Nanobody mutations against a RelE/ParE family toxin

The starting design is a nanobody that sits against a helical face and a neighbouring loop of a type II toxin-antitoxin system RelE/ParE family toxin from a Chloroflexia bacterium. All structures and binding effects described here are computed, and none is measured.

Target: MQSNIRLIITPDAETDIRDILRYTQEQWGRPQRNAYFAVLKQAARRIQSFPEIGRERESGVREYALRHHVVLYRFEGDTVSILRVMHPRRLRD

Starting design: EVQLVESGGGLVQAGGSLRLSCVASGITISNDMMAWYRQPPGNERDWVATIVDGVTVYADSVKGRFTVSRDNAKNTLYLQMNSLEPEDTATYYCWDGDYQIWGQGTLVTVSS

With each chain numbered sequentially, the binder's CDR2 covers target Ala35 and Val39, while framework Trp47 and Tyr37 meet target Pro31 and Gln32. CDR1 reaches target Gln32, Tyr36 and Arg67, and CDR3 reaches target Trp28, Gln32 and His68. Each design below mutates the working design, the best so far, and is compared with it.

1. N31L, D53T, V55Y and D98G together are predicted to be strongly deleterious. Binder Asn31 had touched target Arg67, Asp53 and Val55 had covered target Val39, and Asp98 had hydrogen-bonded to target His68. The mutant cannot be placed reliably, so the cause is unresolved.

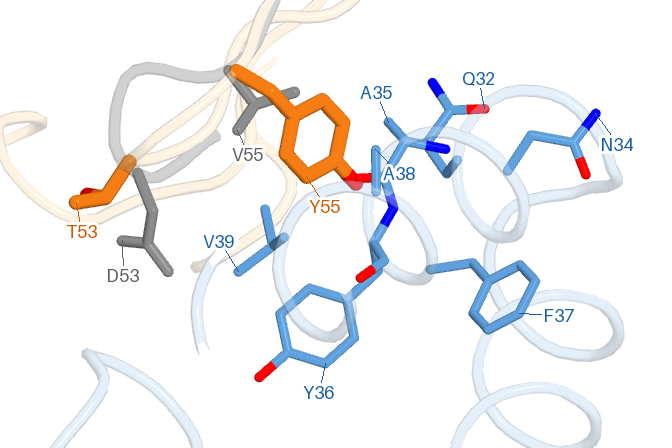
D53T and V55Y laid onto the earlier pose near target Ala35, Ala38 and Val39, with old side chains gray, new ones orange and target residues blue. These views use one predicted model apiece and draw its polar contacts as dashes; some don't hold up in repeat predictions, and the text doesn't count them.

2. For M33Y, V52G, V55E and Q100E, the prediction is strongly deleterious. No dependable pose emerges. Binder Gln100 was peripheral, but Met33 lay against target Gln32 and Tyr36, and both valines against target Val39. Disturbing this largely nonpolar patch may be the cost.

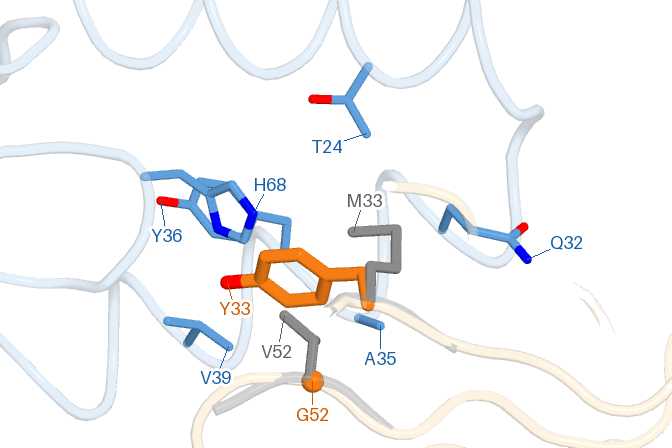
M33Y and V52G laid onto the earlier pose near target Gln32, Ala35, Tyr36 and Val39.

3. D32E, D53E, G54E and D98Y are predicted to be beneficial, and all four enter the working design. Binder Glu32 keeps the salt bridge to target Arg67 and adds packing. Glu53 extends from target Val39 to Leu66 and hydrogen-bonds to the Arg67 backbone. Binder Glu54 pairs with target Arg46, where glycine made no steady contact, while Tyr98 stays against target His68 without the old hydrogen bond. Longer acidic side chains plausibly suit this basic rim, though the mutations cannot be credited separately.

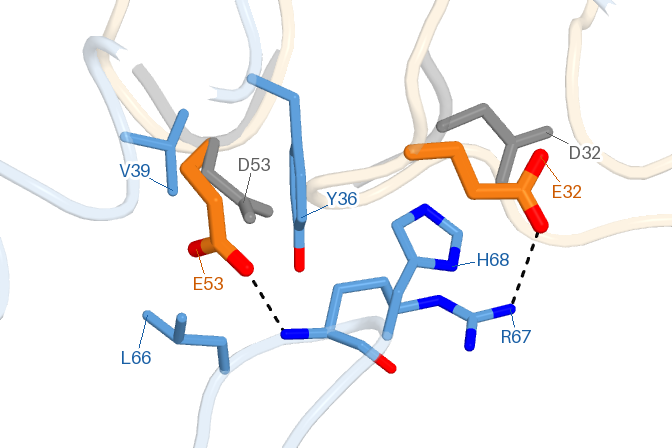
D53E and D32E with target Val39, Leu66, Arg67 and His68.

4. V55S is predicted to be deleterious. In CDR2, valine rested on target Ala38 and Val39, whereas serine hydrogen-bonds to the backbone of target Ala35. The polar contact apparently does not repay the lost hydrophobic cover.

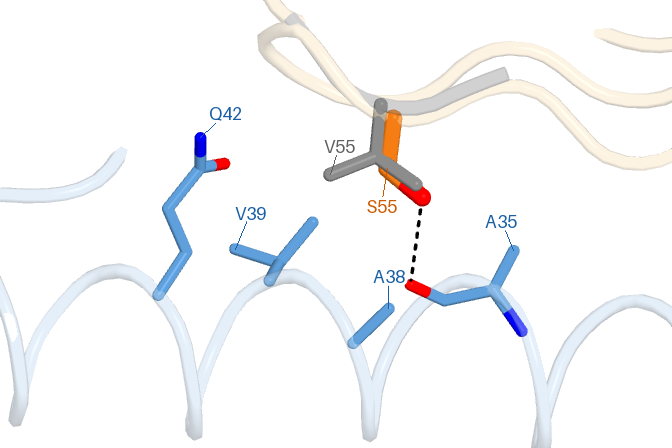
V55S with target Ala35, Ala38 and Val39.

5. Pairing V52A with V57I is predicted to be beneficial, and both are carried forward. Binder position 52 withdraws from target Ala35 and Tyr36 and only grazes Val39, while Ile57 adds target Pro31 to its Ala35 contact. Binder Glu32 also gains a hydrogen bond to target His68. Redistributing bulk may let CDR2 settle better on the helix.

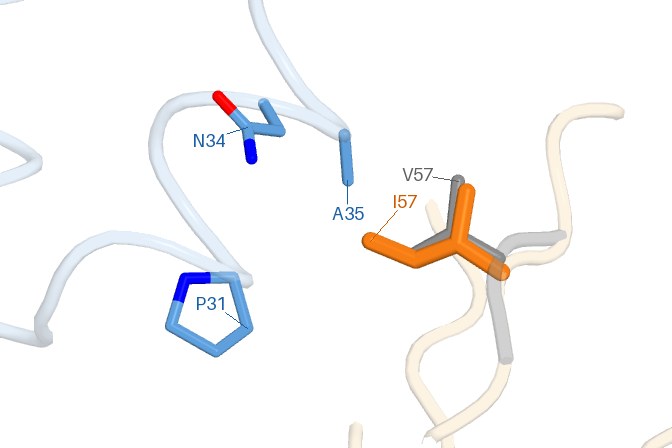
V57I with target Pro31, Asn34 and Ala35.

6. A strongly deleterious effect is predicted for T50G with I57L. Both original binder residues lay against target Ala35, with Ile57 also on Pro31, and the mutant has no trustworthy pose. Removing one side chain and rebranching the other may spoil a close fit.

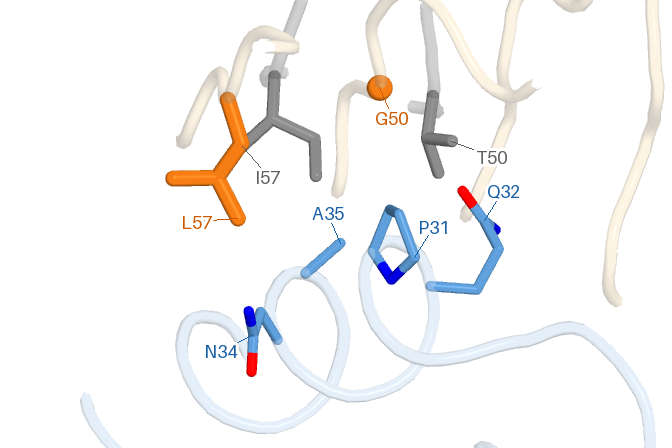
I57L and T50G with target Pro31, Gln32 and Ala35.

7. A52M alone is predicted to be strongly deleterious. Methionine contacts target Ala35, Tyr36 and Val39, far more than alanine did, and binder Ile57 picks up target Asn34. However, binder Glu32 loses its bond to target His68, Met33 leaves target Tyr36, and Glu53 leaves target Leu66. A long side chain here seems to prop its neighbours off the surface.

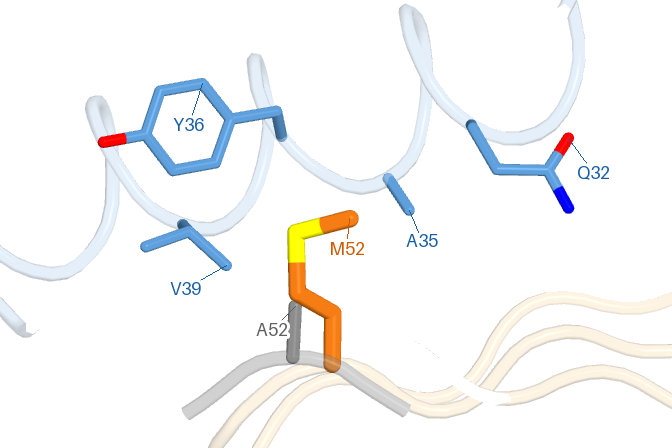
A52M with target Ala35, Tyr36 and Val39.

8. M33Q and T50E are predicted to be deleterious. The nanobody adopts a different pose: binder position 33 abandons target Trp28, Gln32 and Tyr36 for Tyr64 and Ala65, and position 50 moves from target Ala35 to Tyr64. Both form hydrogen bonds there, but the added polarity probably suits the original site poorly.

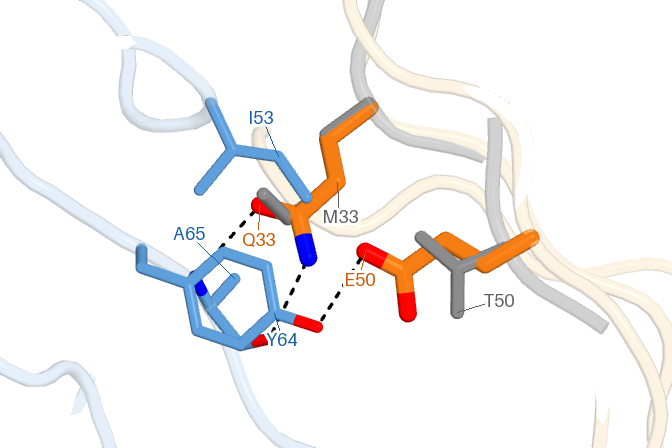
M33Q and T50E with target Tyr64 and Ala65, the old binder laid onto the new pose.

9. With I57V and W95Y, the predicted effect is strongly deleterious. Binder Val57 loses target Pro31 and only brushes Ala35. In CDR3, Tyr95 hydrogen-bonds to target Trp28 but lacks tryptophan's contact with target Gln32. Binder Ser30 gains a backbone bond to target Arg67, while Asn31 and Met33 each lose a contact. The smaller side chains likely leave the helix underpacked.

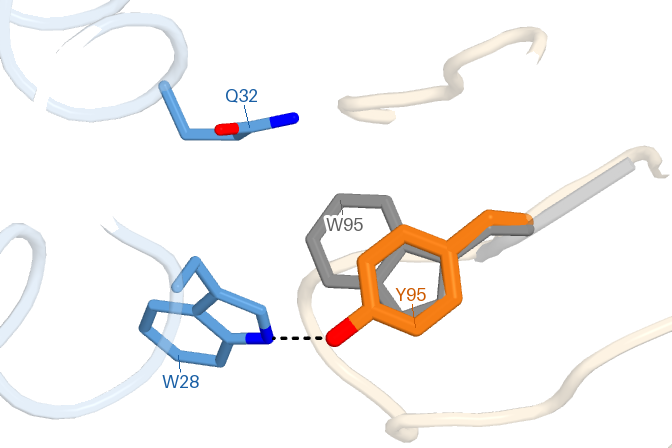
W95Y with target Trp28 and Gln32.

10. The binder mutations A35K and E54K are predicted to be strongly deleterious. In the working design, these positions only skim target Gln32 and Gln42, respectively. The mutant's placement is uncertain, though crowding at 35 or repulsion between Lys54 and target Arg46 could contribute.

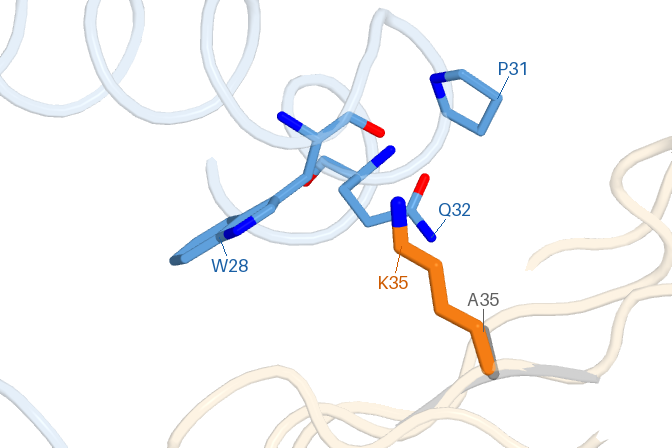
Binder A35K laid onto the earlier pose near target Trp28, Pro31 and Gln32.

11. E53H is predicted to be neutral, so glutamate stays. Histidine preserves the contacts with target Val39 and Leu66 and the hydrogen bond to the Arg67 backbone, and adds packing against Arg67. Reach and hydrogen bonding appear to matter more here than negative charge.

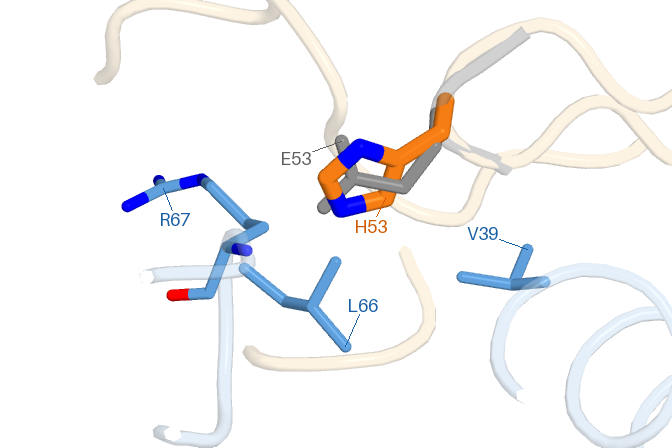
E53H with target Val39, Leu66 and Arg67.

12. The combination S30V, T50S, I57M and Y98R is predicted to be strongly deleterious. Binder position 30 remains marginal. Ser50 swaps contact with target Ala35 for a hydrogen bond to Gln32, Met57 trades target Pro31 for Asn34, and Arg98 scarcely reaches target His68. Looser packing at several places is a plausible explanation.

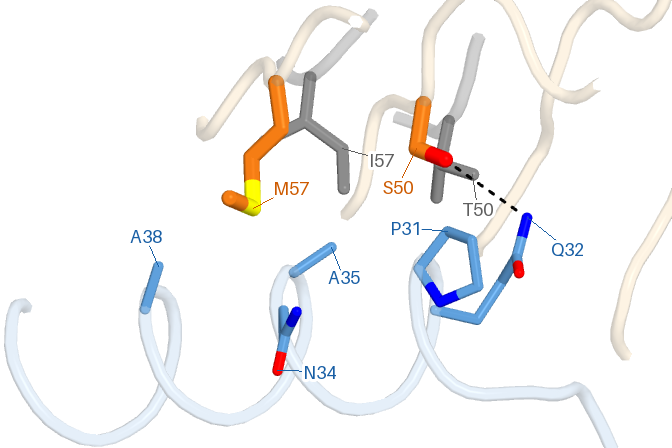
I57M and T50S with target Pro31, Gln32, Asn34 and Ala35.

13. T50N, E53F, E54N and G97Y also come out strongly deleterious in prediction. Phenylalanine cannot make the side-chain hydrogen bond that binder Glu53 offered the target's Arg67 backbone, and the other mutations alter positions beside target Ala35, Gln42 and Trp28. Without a reliable pose, the contacts cannot show which matters.

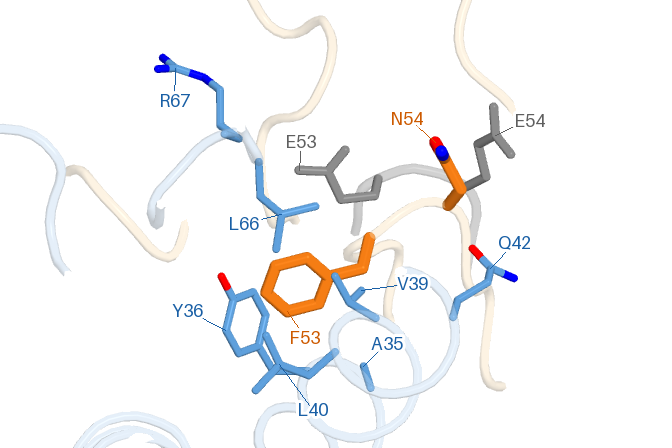
E53F and E54N laid onto the earlier pose near target Val39, Gln42, Leu66 and Arg67.

14. A52G with Y98D is predicted to be strongly deleterious, and no clear binding mode remains. Binder Ala52 had little contact to lose, but glycine may loosen CDR2, and Tyr98's ring no longer lies against target His68. The starting design accommodated Asp98, so that residue need not be the cause.

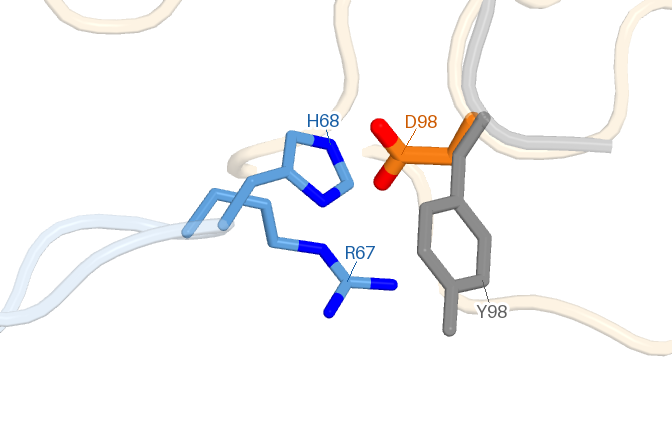
Y98D laid onto the earlier pose near target Arg67 and His68.

15. E32R and G97P are predicted to be beneficial, and both join the working design. Binder Arg32 still touches target Arg67, but sets like charges together and gives up the salt bridge and the His68 side-chain bond. Pro97 rests on target Trp28 and makes a backbone hydrogen bond to it, where glycine hardly made contact. Binder Ser30 and Met33 gain backbone bonds to target Arg67 and His68, Ile57 reaches target Asn34, and Gln100 leaves target Trp28. These gains seem to outweigh the repulsion.

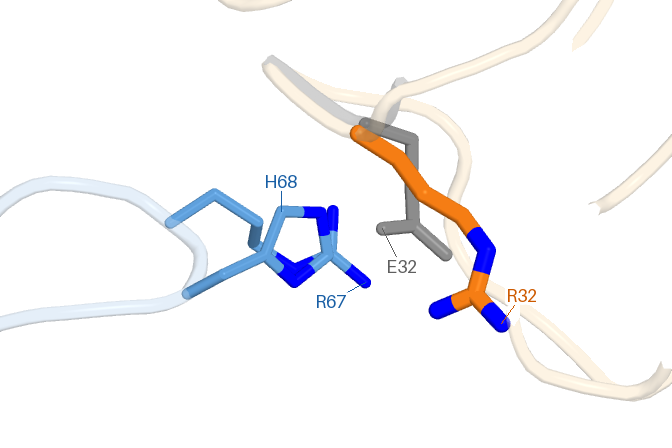
E32R with target Arg67 and His68.

16. R32E is predicted to be beneficial and is kept. Glutamate restores the salt bridge to target Arg67 and the hydrogen bond to His68, lying against both, although binder Asn31 and Met33 shed some contacts. Opposite charge evidently suits this loop better. The design now differs from design 5 only by G97P, which points to proline as the source of the previous gain.

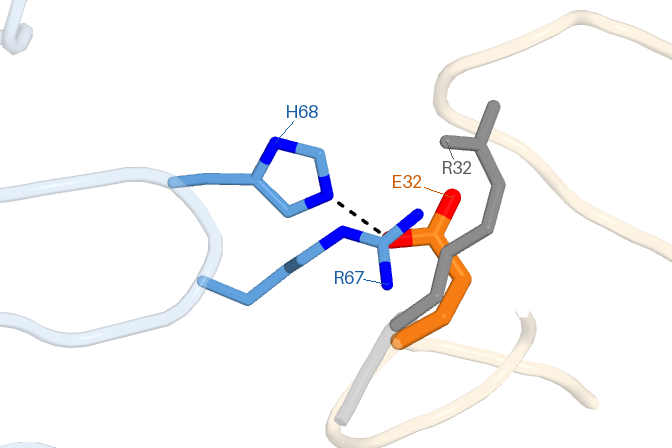
R32E with target Arg67 and His68.

Design 16 is the best overall. It carries D32E, V52A, D53E, G54E, V57I, G97P and D98Y, and has a confidently modelled interface that is predicted to be a large improvement on the start.

Final design: EVQLVESGGGLVQAGGSLRLSCVASGITISNEMMAWYRQPPGNERDWVATIAEEVTIYADSVKGRFTVSRDNAKNTLYLQMNSLEPEDTATYYCWDPYYQIWGQGTLVTVSS

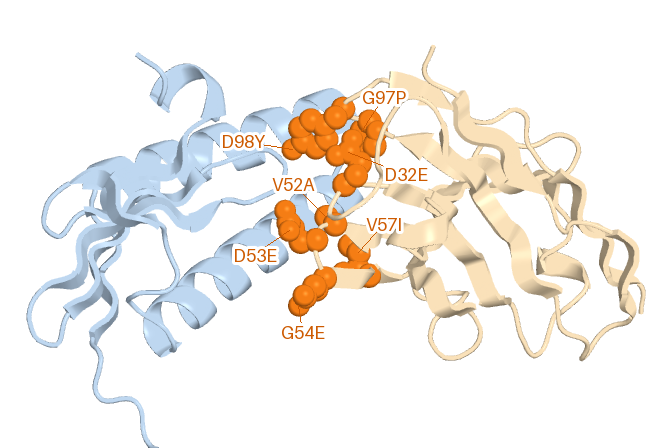
The final complex, with the target pale blue, the binder pale orange and side chains that differ from the start as orange spheres.

For this target, the predictions favor close, mostly nonpolar cover of the helical face. Binder Val55 lies on target Ala38 and Val39, Ile57 on Pro31, Asn34 and Ala35, Thr50 on Gln32 and Ala35, and Met33 on Gln32 and Tyr36. Binder Trp95, Pro97 and Tyr98 gather their rings around target Trp28, with framework Tyr37 and Trp47 holding target Gln32 and Pro31.

At the rim, they favor glutamate at binder position 32 for target Arg67 and His68, and a side chain at 53, glutamate or histidine, that reaches Leu66 and hydrogen-bonds to the Arg67 backbone. Binder Glu54 complements target Arg46, though its contribution is never isolated.

They disfavor a long side chain at binder position 52, a small polar one at 55 and positive charge at 32. Combinations that put glycine at 50 or 52, or replace Met33, Thr50, Ile57 or Trp95, also fare poorly, with the individual causes less certain.